The surface covered by the binder lay mostly along one helix of a CheY-like chemotaxis protein from Flavobacteriaceae, where tyrosine, leucine and methionine side chains formed a nonpolar patch between an aspartate and a lysine. A 73-residue minibinder rested two helices against it. All structures and binding outcomes described here came from a predictive model, and none was measured.

Target sequence: MENQPQKFKIIIIDDDYLTTMLHHKKLVQNEMTPVTPIIFNDPREALTYFSHCCTSKTTYIILLDLEMPYLNGIELLRRLKRLKKKIKTLDFFVFILSSVIDSTVIKSLREYPEVRGYYNKPFSDNHCSHLKNKIHAFKNNDESVNTGFLLNG

Starting binder: SKEERIAAIKAKYMANTLAVIDRLQGIQKDLFKKLPPGSPGRKAVAAIVARRMRAEVDPLEEKAKREIEAVRQ

Predicted complex (target, then binder):
Amino acid sequence: MENQPQKFKIIIIDDDYLTTMLHHKKLVQNEMTPVTPIIFNDPREALTYFSHCCTSKTTYIILLDLEMPYLNGIELLRRLKRLKKKIKTLDFFVFILSSVIDSTVIKSLREYPEVRGYYNKPFSDNHCSHLKNKIHAFKNNDESVNTGFLLNG
Amino acid sequence: SKEERIAAIKAKYMANTLAVIDRLQGIQKDLFKKLPPGSPGRKAVAAIVARRMRAEVDPLEEKAKREIEAVRQ
């Protein structure tokens, strides 16, 4: 295969503008964003974006809120899973950001192996550390890293 | 082009919003210096700062939406 490095881009999907700016700032403070994150305040615009991403060797790291008007986060996950079946070059991992810890919701996320973390808001330095470790493991194709799924802080 | 004008509007209001956040988080940090972690005082300060953030950021978001809509017309 080609020796081109895998690109990683962070995507923030949350209808709350202030919250997305706070996430952005937290990522910058933790040196997580050598590339400016892409922000979608409307999840339907995120779907449109992913529908046109092809041929790129980009892995998307999605910070996803579950409670959004028009298209909630679980429905967005379902649609992204269908897009991945249609678009072979679409590669992503999802980290949920939620103000609620709900065991029923967390169990339902088992259907989505792309979901690799569940972070209780607010988005913290500890969440950034966990996220950095996961991205590092993805870059090195290292599945031996033992990290928690649910982080409260 | 319309796309370039919209991108410029988004960049302007993002920068303004991040500046508001920086200033208010700095104020919160200074006020926290004299308060124990987890104390009622810290919770009260955090609530006031969060409310002020909404009050200052919401008009910026609203203006950004209006300016973008005007370009799209």

Each candidate was made from the best design so far, called the template, and compared with it. Residues belong to the binder unless marked as the target's.

The first candidate carried Arg54Tyr in the second helix, where the arginine had formed a salt bridge with target Asp16 and lain against target Leu18. Predicted binding was greatly reduced, and the model could not place the binder reliably. A rigid, neutral ring probably could not replace a flexible chain with a positive tip.

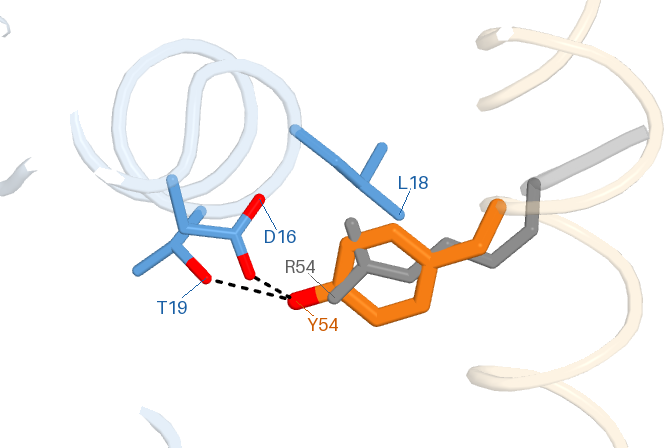
Arg54Tyr near target Asp16, Leu18 and Thr19, with the old side chain gray, the new one orange and target residues blue. Only one of the repeated predictions is pictured each time, with dashes for its possible hydrogen bonds; the discussion ignores those that don't recur across predictions.

Thr17Ser + Glu62Ala altered both helices. Thr17, in the first, had hydrogen-bonded to target Tyr17 and touched both it and target Met21, while Glu62 had no lasting contact. The candidate ranked better and became the template. Serine kept the hydrogen bond and the methionine contact, and Ala62 remained out of contact. A smaller hydroxyl-bearing residue may have fitted more easily, but neither change was tested alone.

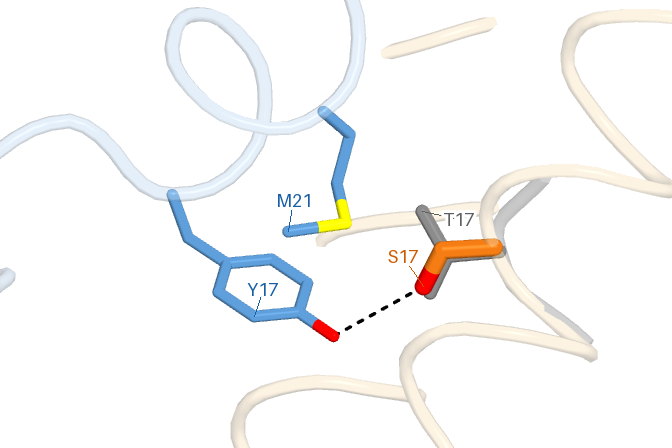
Thr17Ser beside target Tyr17 and Met21.

Glu61Gly removed a second-helix side chain that had leaned on target Tyr17. Predicted binding improved, and the change was carried forward. Glycine only grazed the ring. Elsewhere, Arg72 gained a salt bridge to target Glu45, and Asp58 came near the similarly charged target Asp16. Removing bulk may have let the helix settle differently, with a benefit that outweighed this repulsion.

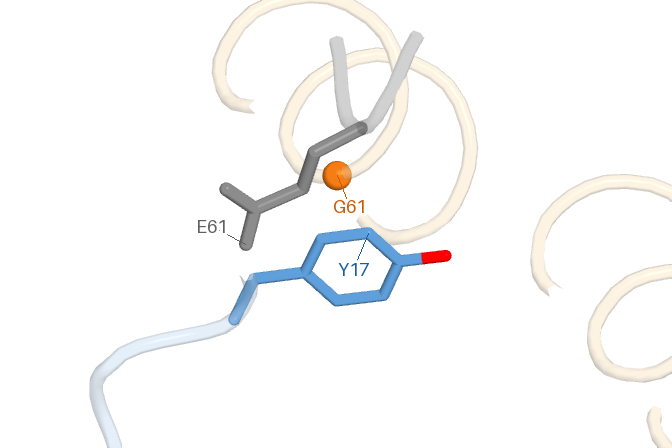
Glu61Gly beside target Tyr17.

Arg54Thr put a short, branched residue in place of the arginine that reached target Asp16 and Leu18. By the model, this candidate was far less likely to bind. No dependable arrangement of the complex emerged, plausibly because threonine had neither the charge nor the reach for the aspartate.

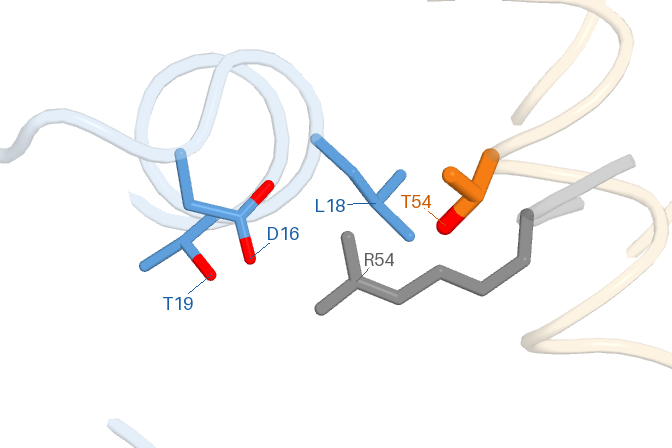
Arg54Thr with target Asp16, Leu18 and Thr19.

Arg54Lys + Gly61Asn exchanged the partner of target Asp16 and Leu18 for another cation and replaced the glycine that skimmed target Tyr17. It ranked far worse. Lysine kept the salt bridge but not the leucine contact, and asparagine rested on the tyrosine. The backbone hydrogen bond between Tyr13 and target Tyr17 disappeared, as did the Arg72 salt bridge. Lost packing at 54, added bulk at 61, or both could have been responsible.

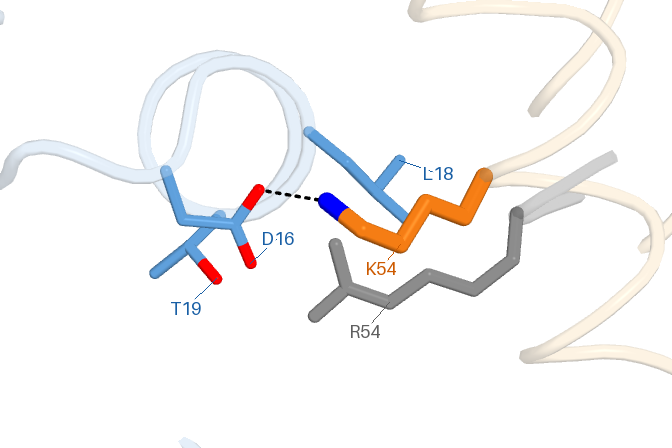
Arg54Lys with target Asp16, Leu18 and Thr19.

Asp22Arg + Arg72Leu replaced two residues that had formed salt bridges, Asp22 in the first helix with target Lys25, and Arg72 at the end of the second with target Glu45. Predicted binding fell sharply, and the binder's placement became uncertain. An arginine facing a lysine would be expected to repel it, although the pairing left each change's share unknown.

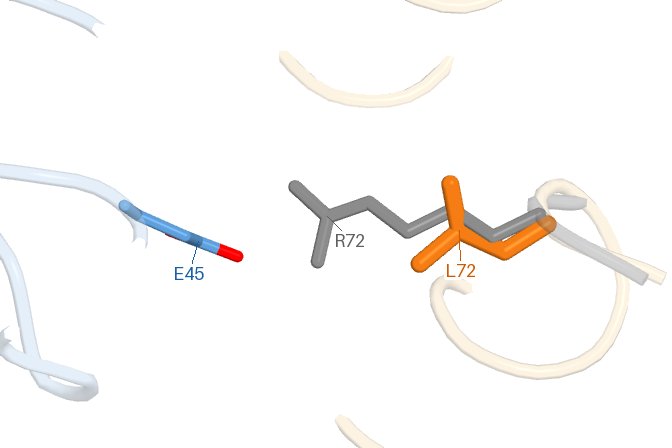
Arg72Leu near target Glu45, with the candidate superimposed on the template's pose.

Ser17Gln + Gln25Lys involved the first helix, where serine had hydrogen-bonded to target Tyr17 and glutamine had lain along target Lys25. The candidate ranked much worse. The binder adopted a different pose, with Gln17 and its new Lys25 hydrogen-bonding to the backbones of target Leu151 and Ile101, respectively. Crowding at 17 or charge repulsion at 25 may have disfavored the original site.

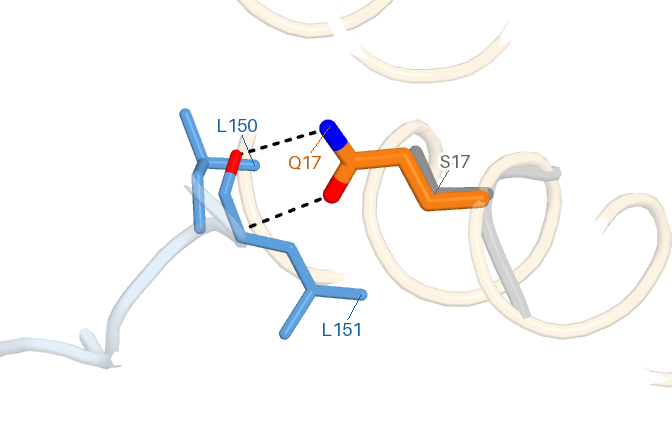
Ser17Gln near target Leu150 and Leu151, with the old binder superimposed on the new pose.

Tyr13Gln + Asp22Asn changed the residue with a backbone hydrogen bond to target Tyr17 and the one paired with target Lys25. Predicted binding was essentially unchanged, and the template was kept. The backbone bond survived, as suits an interaction that needs no particular side chain. Asparagine hydrogen-bonded to the lysine, suggesting that a neutral partner could serve there.

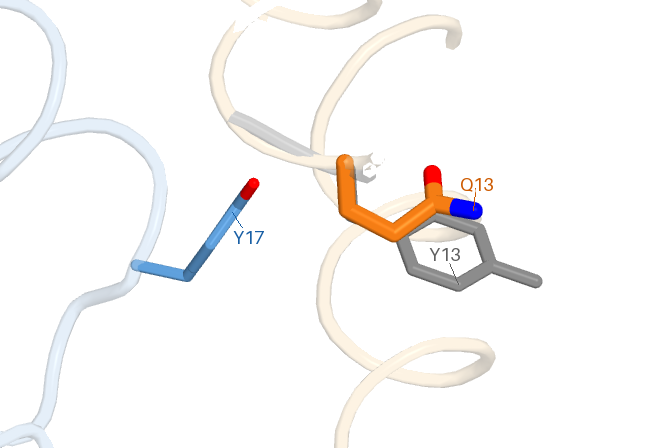
Tyr13Gln beside target Tyr17.

Ser17Asn + Asp22Asn repeated the amide opposite target Lys25 and replaced the serine lying against target Tyr17 and Met21. The model judged this candidate much less likely to bind. Asn22 again bonded to the lysine, while Asn17 touched both target neighbors but made no hydrogen bond. Tyr13 lost its backbone bond, and binder Leu18 left target Met21. Since Asp22Asn had been tolerated in another pairing, position 17 was the likelier cause.

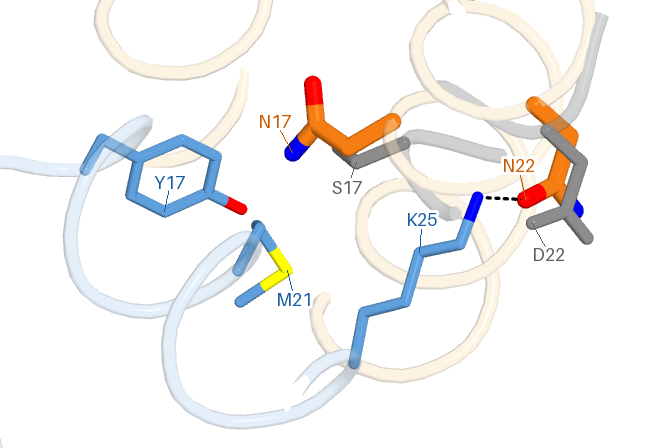
Ser17Asn + Asp22Asn with target Tyr17, Met21 and Lys25.

Leu18Met + Gln25Glu altered first-helix residues that had touched target Met21 and Lys25, respectively. It ranked about level with the template and was not adopted. Methionine stretched across target Met21, His24 and Lys25, and glutamate formed a salt bridge with that lysine. The contacts did not explain why these additions brought no predicted gain.

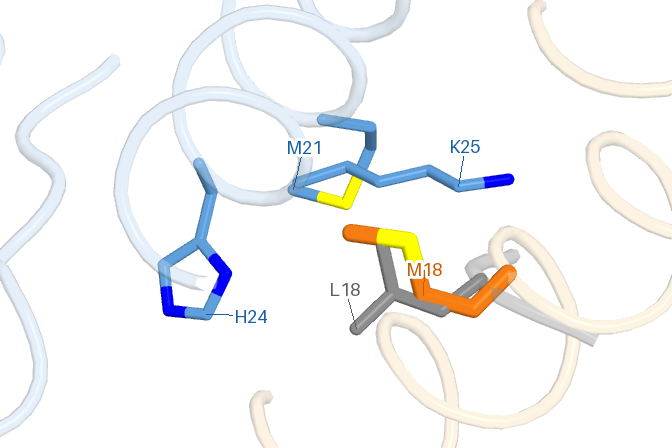
Leu18Met with target Met21, His24 and Lys25.

Asp22Glu + Gly61Asn lengthened the acid paired with target Lys25 and added a side chain where glycine had brushed target Tyr17. Predicted binding was strongly reduced. Glutamate retained the salt bridge and lay against the lysine, Asn61 met the tyrosine, and Arg72 lost its bridge to target Glu45. Both Asn61 candidates shared that loss, hinting that bulk there shifted the helix, though neither isolated the change.

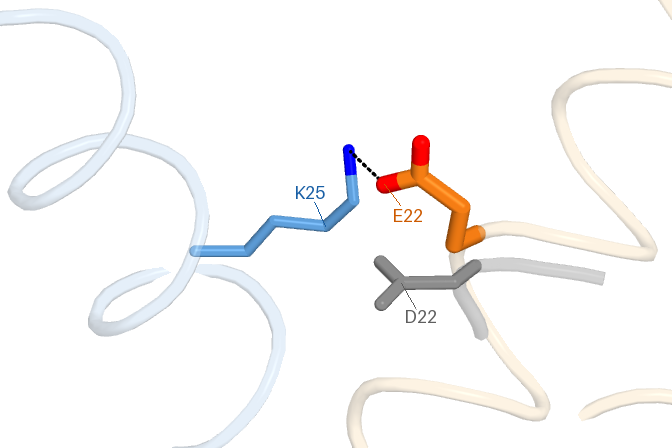
Asp22Glu beside target Lys25.

In Lys10Arg + Arg54Gln, the old first-helix lysine had paired with target Glu45, and the old arginine with target Asp16. The candidate ranked worse. Arg10 found no stable partner, while Gln54 hydrogen-bonded to the aspartate and still touched target Leu18. The loss of either salt bridge could have mattered, and glutamine's partial imitation of arginine may have made the decline milder than with other replacements at 54.

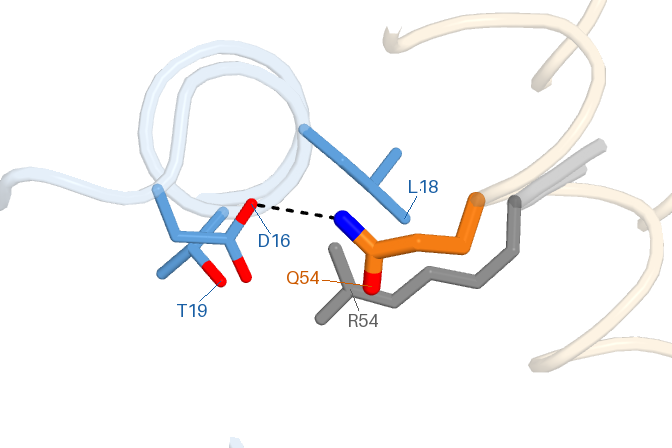
Arg54Gln with target Asp16, Leu18 and Thr19.

Arg72Tyr replaced the arginine that had lain against target Glu45 and paired with its charge. By the model, the candidate was about as likely to bind as the template, which stayed in place. Tyrosine made no persistent contact, so this salt bridge appeared dispensable. Its loss in earlier candidates was therefore probably a symptom of some other disturbance.

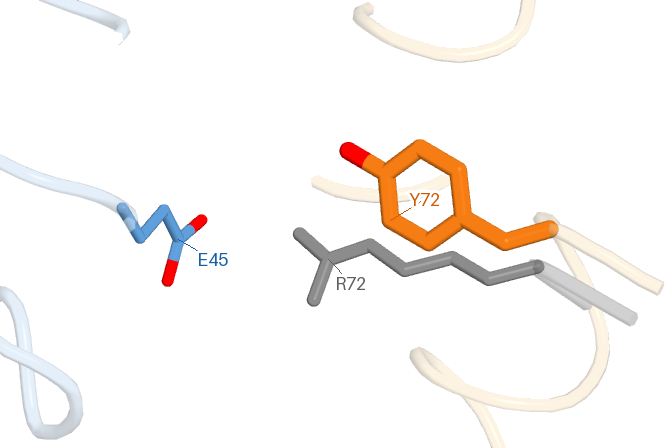
Arg72Tyr near target Glu45.

Val57Ile added one carbon to a second-helix residue seated on target Tyr17 and Leu18. Predicted binding dropped steeply. Isoleucine kept both contacts, but in the other helix Tyr13 and Ser17 lost their hydrogen bonds to target Tyr17, and Tyr13 touched target Met21 while binder Leu18 no longer did. The site seemed too tight to accept extra volume without disturbing the neighboring helix.

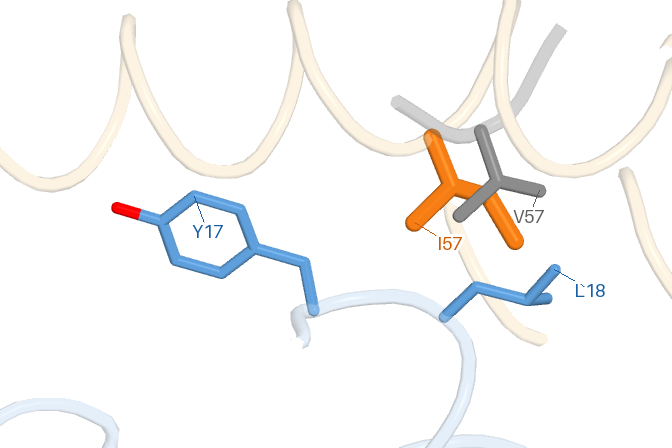
Val57Ile against target Tyr17 and Leu18.

Ile21Thr + Gly61Ala changed the first-helix isoleucine nestled among target Leu18, Met21, Leu22 and Lys25, together with the glycine near target Tyr17. It ranked far worse, and the model found no convincing placement. A smaller, polar residue probably suited the nonpolar patch poorly, although the added methyl group at 61 may also have contributed.

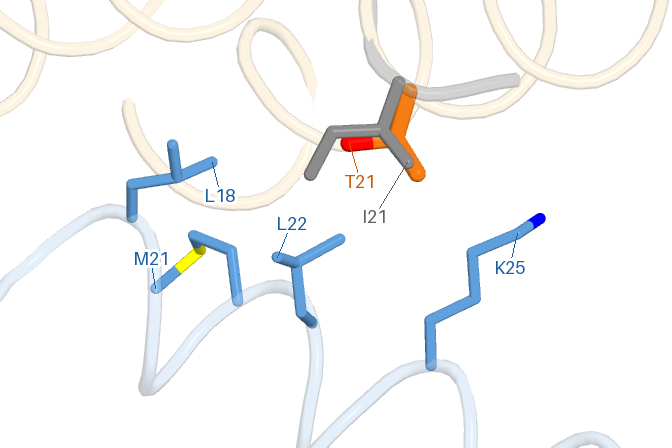
Ile21Thr among target Leu18, Met21, Leu22 and Lys25, with the candidate superimposed on the template's pose.

Leu18Asn + Val57Ile replaced the leucine resting on target Met21 and the valine touching target Tyr17 and Leu18. Predicted binding was much reduced. Asn18 hydrogen-bonded to target Lys25, and Ile57 held only the target leucine, which Ile21 no longer reached. The original hydrogen bonds to target Tyr17 were lost, although Tyr13 formed a new one to its backbone. Val57Ile alone had fared similarly, so the effect of Leu18Asn remained unclear.

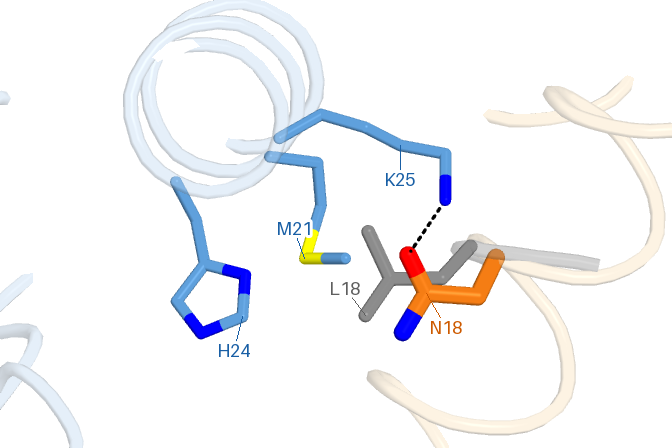
Leu18Asn with target Met21, His24 and Lys25.

The best design overall carried Thr17Ser + Glu61Gly + Glu62Ala. It ranked far better than the starting binder, and its interface was predicted with confidence.

Final binder: SKEERIAAIKAKYMANSLAVIDRLQGIQKDLFKKLPPGSPGRKAVAAIVARRMRAEVDPLGAKAKREIEAVRQ

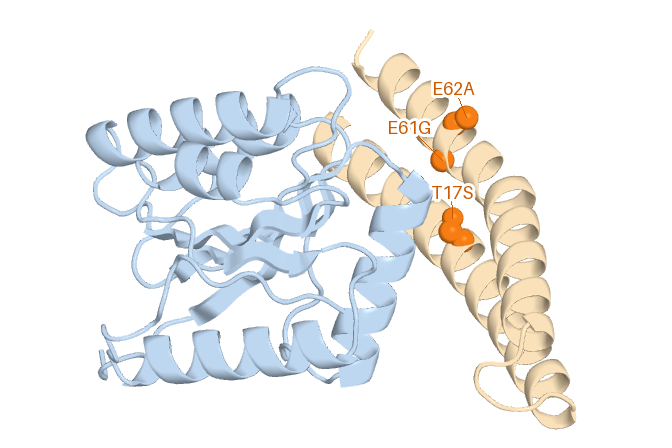
The whole final complex, with the target pale blue, the binder pale orange and side chains that differ from the start as orange spheres.

Against this target, the predictions favored a closely fitted nonpolar core: Ile21 and Met53 over target Leu18 and Leu22, Met14 and binder Leu18 on target Met21, and valine rather than isoleucine at 57. Around target Tyr17 they favored small residues, with a hydrogen-bonding serine at 17 and glycine at 61, along with an intact backbone bond from position 13. At the edges they preferred Arg54, which combined charge for target Asp16 with packing on target Leu18, and a short acid or amide at 22 for target Lys25.

Positions 13, 18, 25 and 72 each accepted a replacement with little predicted effect, and extra contacts did not by themselves raise a design's rank. The model disfavored replacing Arg54 or enlarging Val57. On the weaker evidence of paired changes, it also disfavored larger residues at 17 and 61, a polar residue at 21, and positive charge facing target Lys25.